The target is a heavy-metal-associated domain-containing protein from the DPANN group.

Target sequence: MKKIELNIKGMHCKSCVMVIKDALTEHEGIKDAEVDLKKGKATVLYDEKLIDAAKIENIISKEGYEAKLLK

Starting binder: SRRRRRRRLRSLERLIARIAENFNELQREYRELQRRNARGGGASNEELREAKSELIFSGEIFQRLKRRFEEELAALRQ

This is the structural model for those sequences.
Amino acid sequence: MKKIELNIKGMHCKSCVMVIKDALTEHEGIKDAEVDLKKGKATVLYDEKLIDAAKIENIISKEGYEAKLLK
Amino acid sequence: SRRRRRRRLRSLERLIARIAENFNELQREYRELQRRNARGGGASNEELREAKSELIFSGEIFQRLKRRFEEELAALRQ
């Protein structure tokens, strides 16, 4: 299990948070996703054997948000 | 697979319902702010602008998810 943080631009409402969390949790290997609307950040707990950080970034980007890994 | 697609449709339907409920709450809040603002000083113009912005963005997400649902449903029927 690994945990990463991402900066997310383009989140303007609670519906944005709902979409991002849903998109992440639909993928195998994502254990938990916390999204902070006001800070523009997400924290994702994932199984690195099933999914990598680049894919997590891509999932968020496909929903129309700009996502950048913090570490 | 048809089973995986049906699961996605159900999950998407639940998400759409949650977002629709949030949209309805935003509409009620916006209408209340409009009434207060019209009465002179019960709500600021900044509060109205923020509420309208949230309503607009939430509505755009709702429409996008409806399109996605219809696409998935059409794919299932093929």

All the structures and outcomes that follow are model predictions, and none has been tested experimentally.

## Variant 1: R64Y

We begin on the binder's second helix, where R64 hydrogen-bonds to the backbone of target E63. The substitution R64Y is computed to be strongly unfavorable. The tyrosine also hydrogen-bonds to E63, but elsewhere binder N22 loses its bond to target S15. Perhaps fitting a rigid ring here shifts the rest of the interface. We keep the starting design.

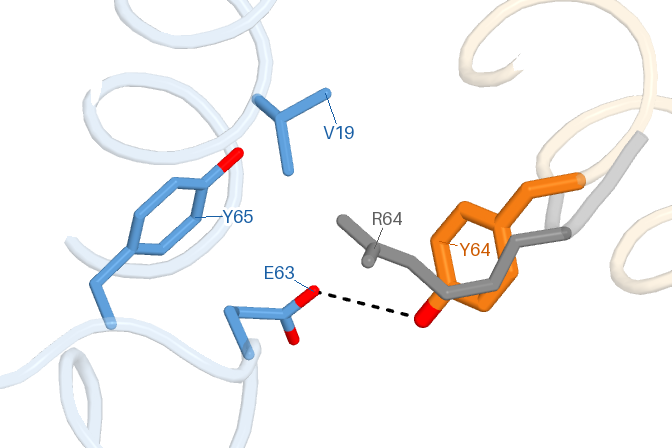
R64Y near target V19, E63 and Y65, with the old side chain in gray, the new one in orange and target residues in blue. Here and below, any dashes link polar atoms that lie close in one sampled model; a bond that most other predictions lack is treated as absent in the text.

## Variant 2: S58I/I61S

On the same helix, S58 hydrogen-bonds to target S15, and I61 rests against target S15 and C16. Exchanging the two, S58I/I61S, is expected to hurt badly. The binder can no longer be placed reliably on the target. Losing either the small hydrogen-bonding residue or the hydrophobic packing could be responsible.

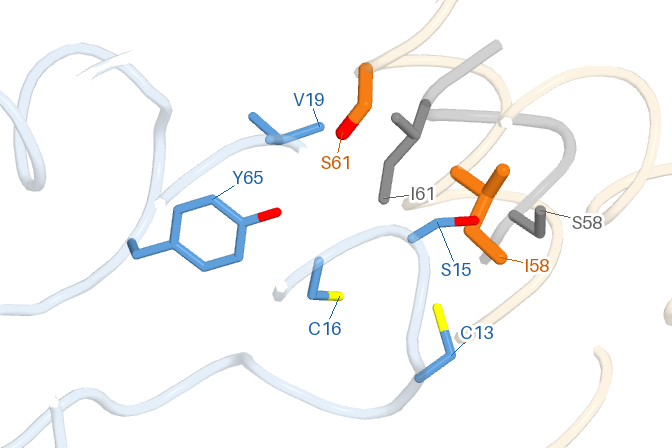
S58I/I61S with target C13, S15, C16, V19 and Y65.

## Variant 3: E54S/S58V

E54S/S58V replaces a glutamate lying against target C13 and the serine bonded to target S15. The pair is computed to be unfavorable. Binder S54 finds no steady partner, and V58 touches S15 without a hydrogen bond. Other contacts rearrange: binder R8 and E25 gain salt bridges to target D22 and K14, respectively, while binder I61 leaves target C16. Apparently the gains do not cover the losses.

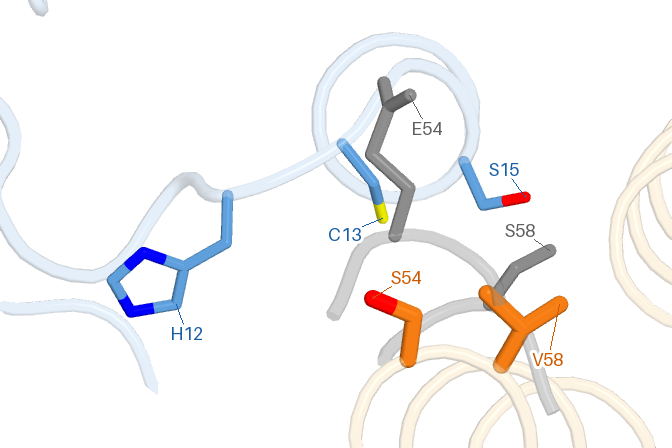
E54S/S58V beside target H12, C13 and S15.

## Variant 4: L15I/I19L

Now to the binder's first helix, where L15 contacts target M18 and D22, and I19 contacts target S15 and M18. L15I/I19L changes only side-chain branching. It is computed to be highly unfavorable, and no dependable arrangement of the complex emerges. This suggests that shape matters here beyond hydrophobicity.

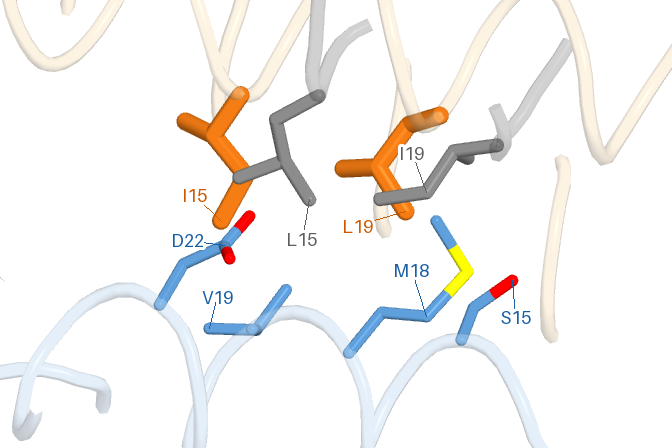
L15I/I19L with target S15, M18, V19 and D22.

## Variant 5: L15Y/I19L

L15Y/I19L takes the same two neighbors of target M18 and puts an aromatic ring at binder position 15. This is expected to hurt severely. The binder's placement is again uncertain. Tyrosine may be too bulky, but both variants share I19L, so we cannot single out position 15.

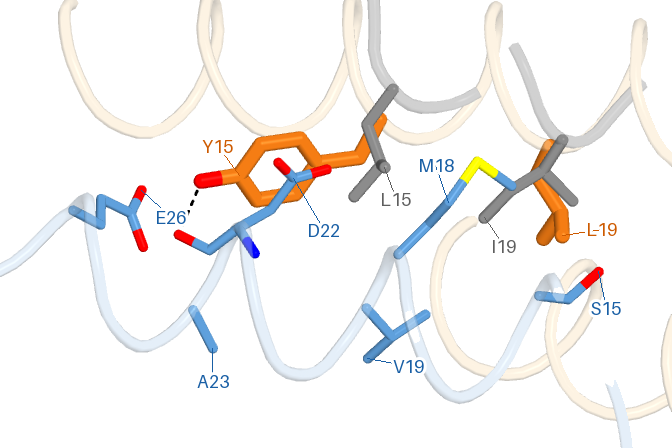
L15Y/I19L among target S15, M18, V19, D22, A23 and E26.

## Variant 6: I19V

I19V removes one carbon from the binder residue touching target S15 and M18. The substitution is computed to be favorable, and we carry it forward. The valine keeps S15 and gives up M18, while on the other helix binder L65 now reaches target V19. A smaller side chain plausibly lets the helices settle more snugly against the target.

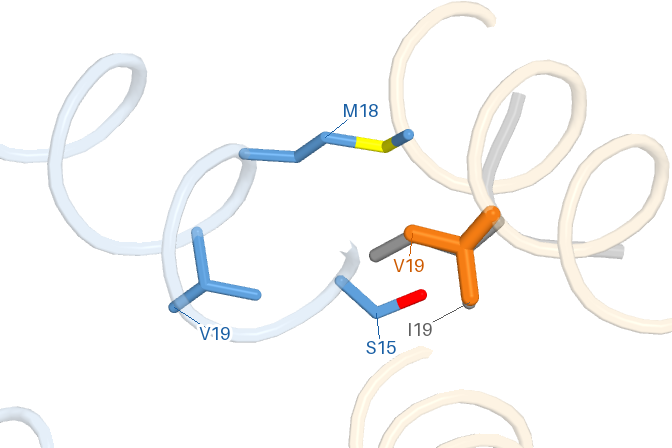
Binder I19V facing target S15, M18 and V19.

## Variant 7: L15P/S58A

With that valine in place, L15P/S58A alters the leucine against target M18 and D22 and the serine bonded to target S15. The combination is expected to hurt greatly, leaving no well-defined binding position. Proline tends to disrupt a helix, and alanine lacks the hydroxyl, so either could explain the result.

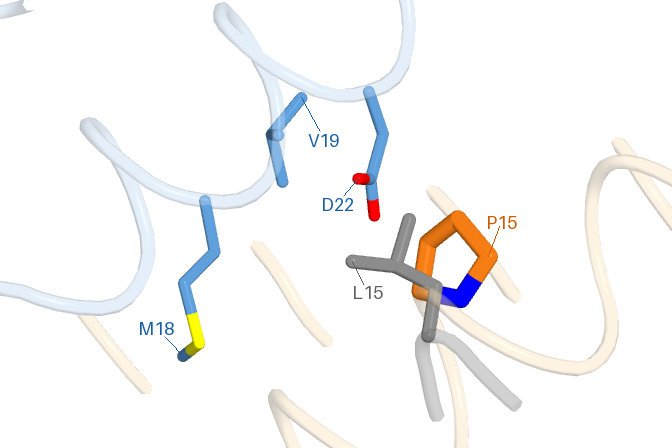
L15P near target M18, V19 and D22.

## Variant 8: E54L/R68H

On the second helix, E54 touches target C13, and R68 forms a salt bridge with target E63. E54L/R68H is computed to be very unfavorable. Where the binder sits becomes unclear. Histidine, shorter and mostly neutral, is probably a poor stand-in for arginine, although the leucine may contribute too.

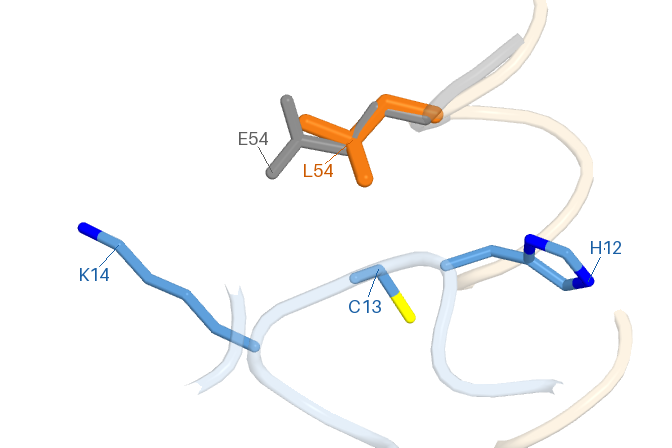
E54L laid onto the earlier design's pose, with target H12, C13 and K14.

## Variant 9: N22E/F57V

Binder N22, on the first helix, hydrogen-bonds to target S15 and touches M18; binder F57, on the second, leans on target H12. N22E/F57V is expected to help, and both substitutions join I19V in the best design so far. Binder E22 trades the old contacts for target K14, while V57 retains H12. A negative charge near lysine may be useful, though no salt bridge appears and the smaller residue at 57 could equally be the cause.

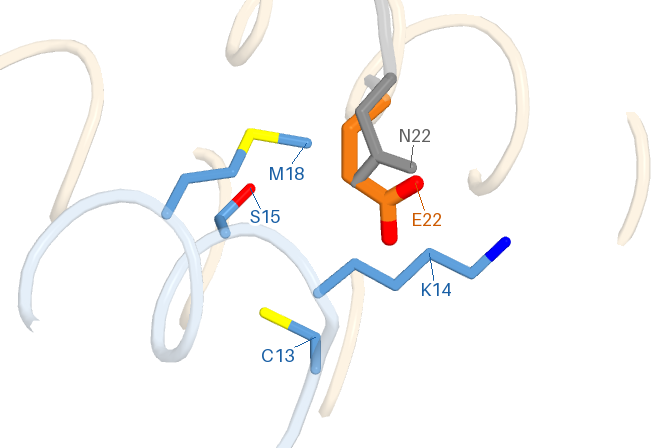
N22E alongside target C13, K14, S15 and M18.

## Variant 10: S53L/R64M

On the second helix, S53 has no consistent target contact, while R64 now makes both a backbone hydrogen bond and a salt bridge with target E63. S53L/R64M is computed to be favorable, and we keep both substitutions. Binder L53 meets target H12, and M64 lies against target V19. Added nonpolar packing seems to outweigh the lost polar bonds, and flexible methionine may fit where tyrosine did not. We cannot divide the credit between the two.

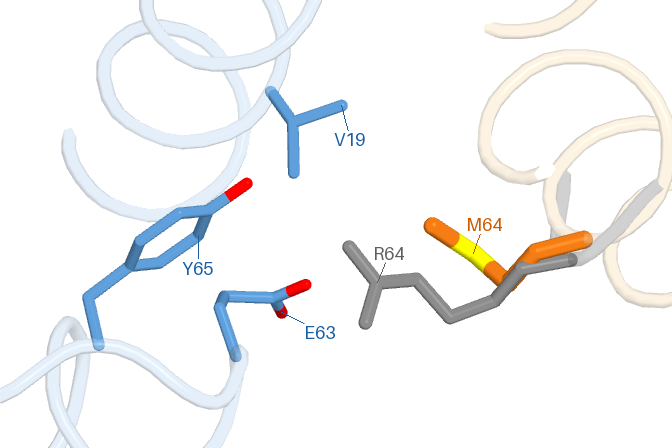
R64M with target V19, E63 and Y65.

## Variant 11: R18S/E22F

Back on the first helix, R18 rests on target M18, and E22 on target K14. R18S/E22F is expected to hurt relative to the best design so far. The phenylalanine spreads across target C13, K14 and M18, but the serine only grazes M18. The broader ring contact may not repay the loss of arginine's reach or glutamate's charge.

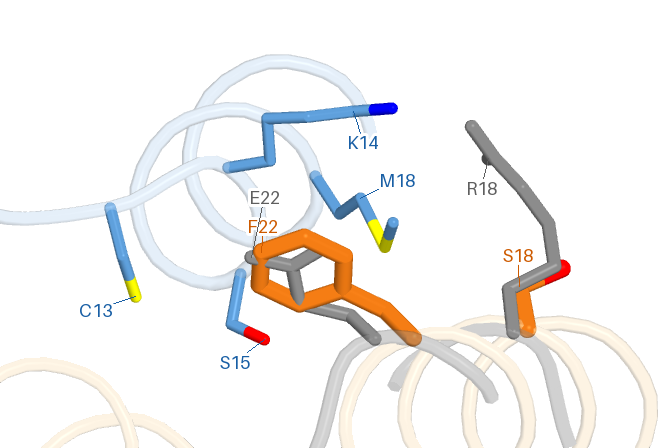
R18S/E22F near target C13, K14, S15 and M18.

## Variant 12: V19F

Binder V19 sits against target S15, and V19F places a ring there. This is computed to be strongly unfavorable, with no trustworthy placement of the binder. Since valine improves on isoleucine, and both leucine-containing variants fare poorly, the simplest reading is that this position has little room.

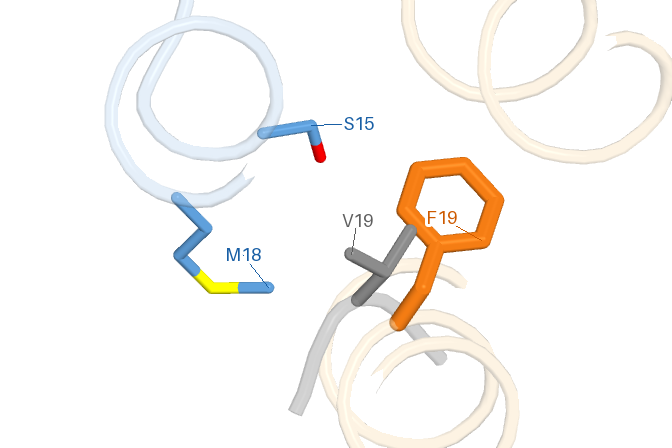
Binder V19F beside target S15 and M18.

## Variant 13: L15Q/R68E

L15Q/R68E changes the leucine touching target M18 and D22 and the arginine paired with target E63. The variant is expected to hurt a great deal. The complex is too uncertain for us to read contacts, but binder E68 would likely repel target E63, and glutamine would offer M18 a less hydrophobic partner.

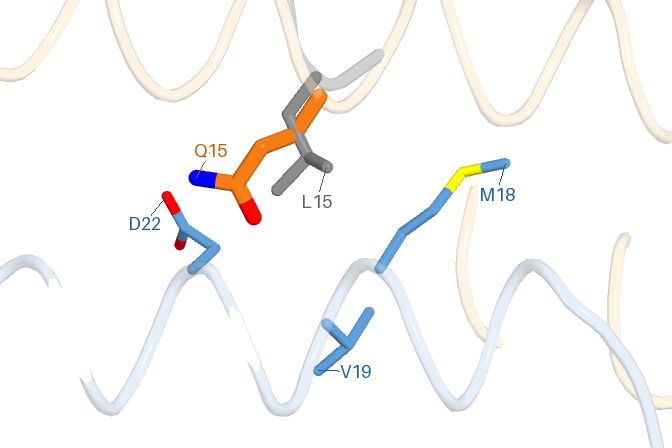
L15Q overlaid on the earlier design's pose, with target M18, V19 and D22.

## Variant 14: R8M/E54Q

By now R8, early in the first helix, forms salt bridges with target D22 and E26, and binder E54 still touches target C13. R8M/E54Q removes both charges and is computed to be unfavorable. Binder M8 merely brushes E26, whereas Q54 keeps C13. Hydrogen bonds appear elsewhere, but binder I61 and M64 lose target V19. The missing salt bridges are a plausible cause, though their effect is not isolated.

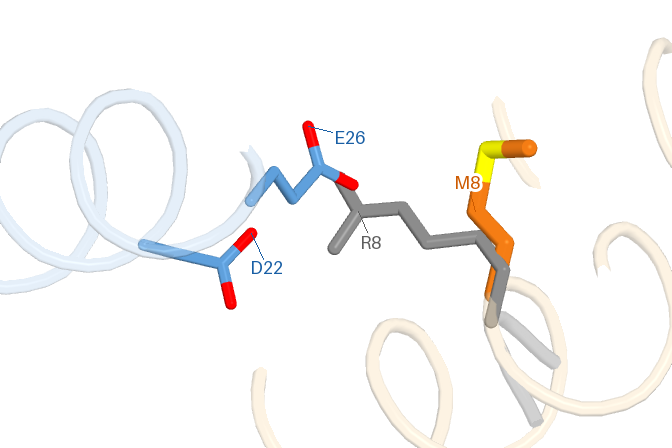
R8M opposite target D22 and E26.

## Variant 15: R8K/S58I

R8K/S58I keeps a positive charge facing target D22 and E26 and replaces the serine bonded to target S15. It is expected to hurt substantially. The lysine bridges only to E26, and the isoleucine contacts target C13 instead of S15. Despite new hydrogen bonds from binder S11 and E22, binder I61 and M64 come away from target V19. Bulk at 58 may displace the second helix, compounding lysine's shorter reach.

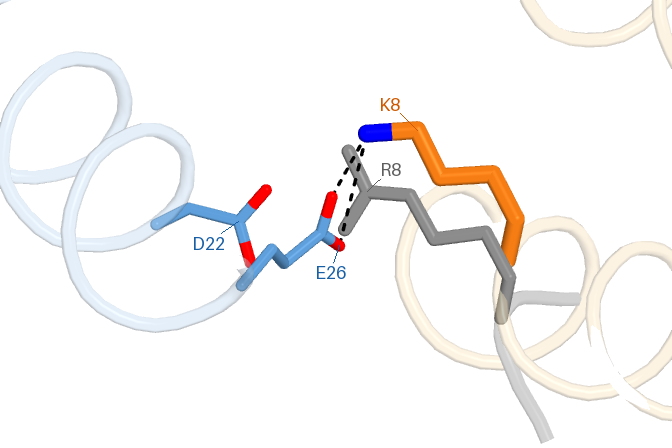
R8K with target D22 and E26.

## Variant 16: L15K/L53F

Binder L15 lies against target M18 and D22, and binder L53 against target H12. L15K/L53F is computed to be highly unfavorable. Although lysine could in principle pair with D22, no reliable complex emerges. Position 15 may need leucine's nonpolar shape, or the ring at 53 may crowd H12.

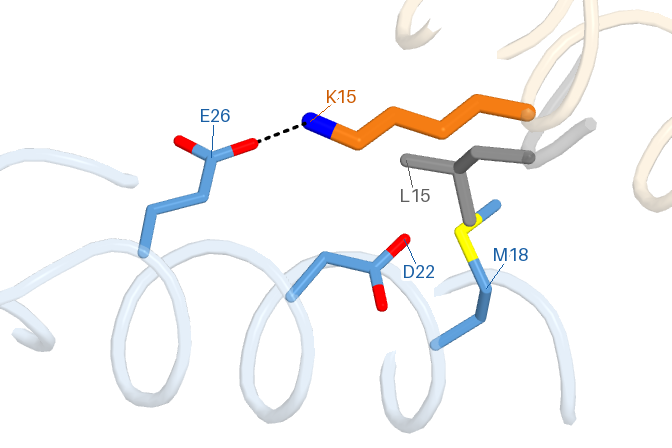
L15K near target M18, D22 and E26.

## Variant 17: S58T/R68L

S58T/R68L adds a methyl group to the serine bonded to target S15 and replaces the arginine paired with target E63. This is expected to hurt considerably. The threonine only skims target C13 and S15, the leucine has no stable partner, and binder I61 loses target V19. A hydroxyl alone may be insufficient at 58, though the lost salt bridge could also account for the result.

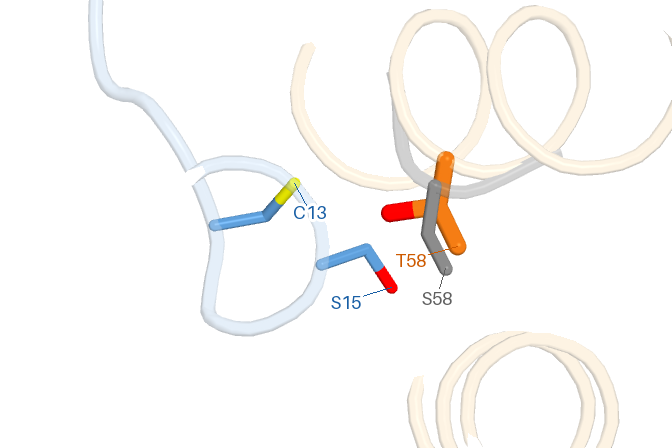
S58T beside target C13 and S15.

## Variant 18: R18Y/E54Y

R18Y/E54Y puts tyrosines where the binder touches target M18 and C13, respectively. The pair is computed to be very unfavorable. Binder Y18 contacts target K14 and M18, Y54 moves to target H12, and binder E22 gains hydrogen bonds to the target backbone. However, binder S58 loses its bond to target S15, and I61 loses target V19. The rings may make their contacts at the expense of the central fit.

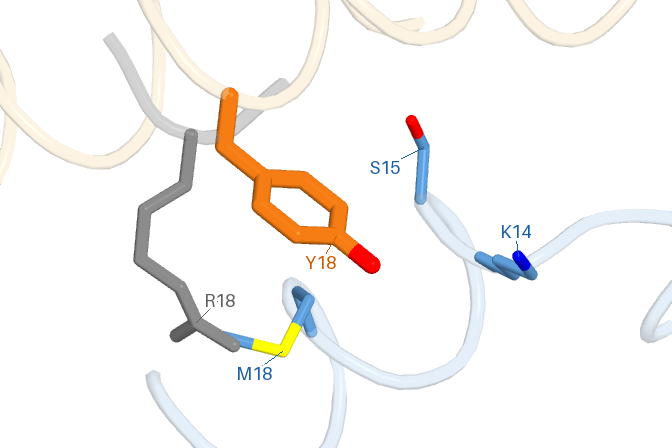
R18Y with target K14, S15 and M18.

## Variant 19: I61E

Binder I61 nestles against target S15, C16 and V19, and I61E introduces a charge there. The substitution is expected to hurt badly. The glutamate keeps S15 and V19 and hydrogen-bonds to target Y65, but loses C16. That bond probably cannot offset the cost of putting a carboxylate in a largely nonpolar spot.

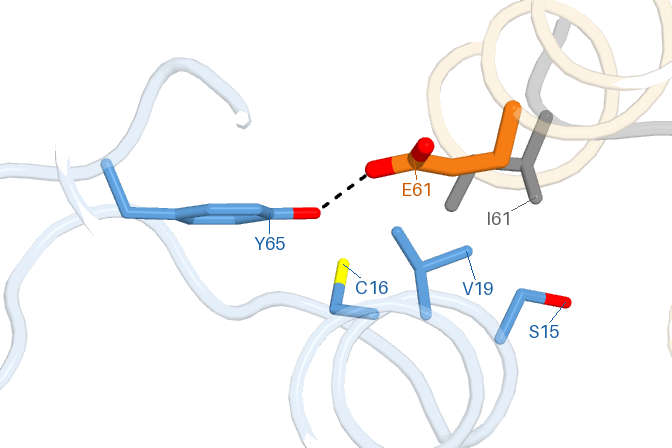
I61E among target S15, C16, V19 and Y65.

## What this target wants

The overall best design carries I19V/N22E/S53L/F57V/R64M. It is computed to be far more favorable than the start, and its interface is predicted with confidence.

Final binder: SRRRRRRRLRSLERLIARVAEEFNELQREYRELQRRNARGGGASNEELREAKLELIVSGEIFQMLKRRFEEELAALRQ

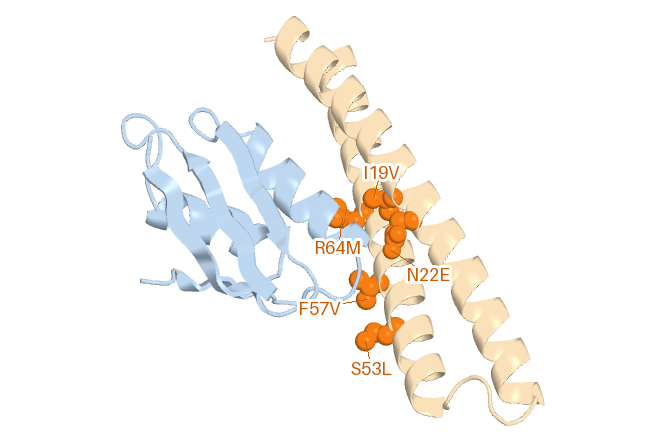
The whole final complex, with the target in pale blue, the binder in pale orange and side chains that differ from the start as orange spheres.

The predictions favor small binder side chains around target S15: valine at 19 and a hydrogen-bonding serine at 58. Around them, they favor aliphatic packing, with binder L15 against target M18 and D22, binder L53 and V57 against target H12, and binder I61, M64 and L65 over target V19.

Charged residues complete the modelled interface. Binder R8 pairs with target D22 and E26, and binder R68 with target E63, while binder R18, E22 and E54 lie against target M18, K14 and C13, respectively.

The clearest things to avoid, each seen in a single substitution, are phenylalanine at binder position 19, glutamate at 61 and tyrosine at 64. Every variant replacing binder R8, L15, R18, E54, S58 or R68 also fares worse, though always with a second substitution present. Overall, the predictions favor extending nonpolar contact while preserving the close fit around target S15 and V19 and the salt bridges from binder R8 and R68.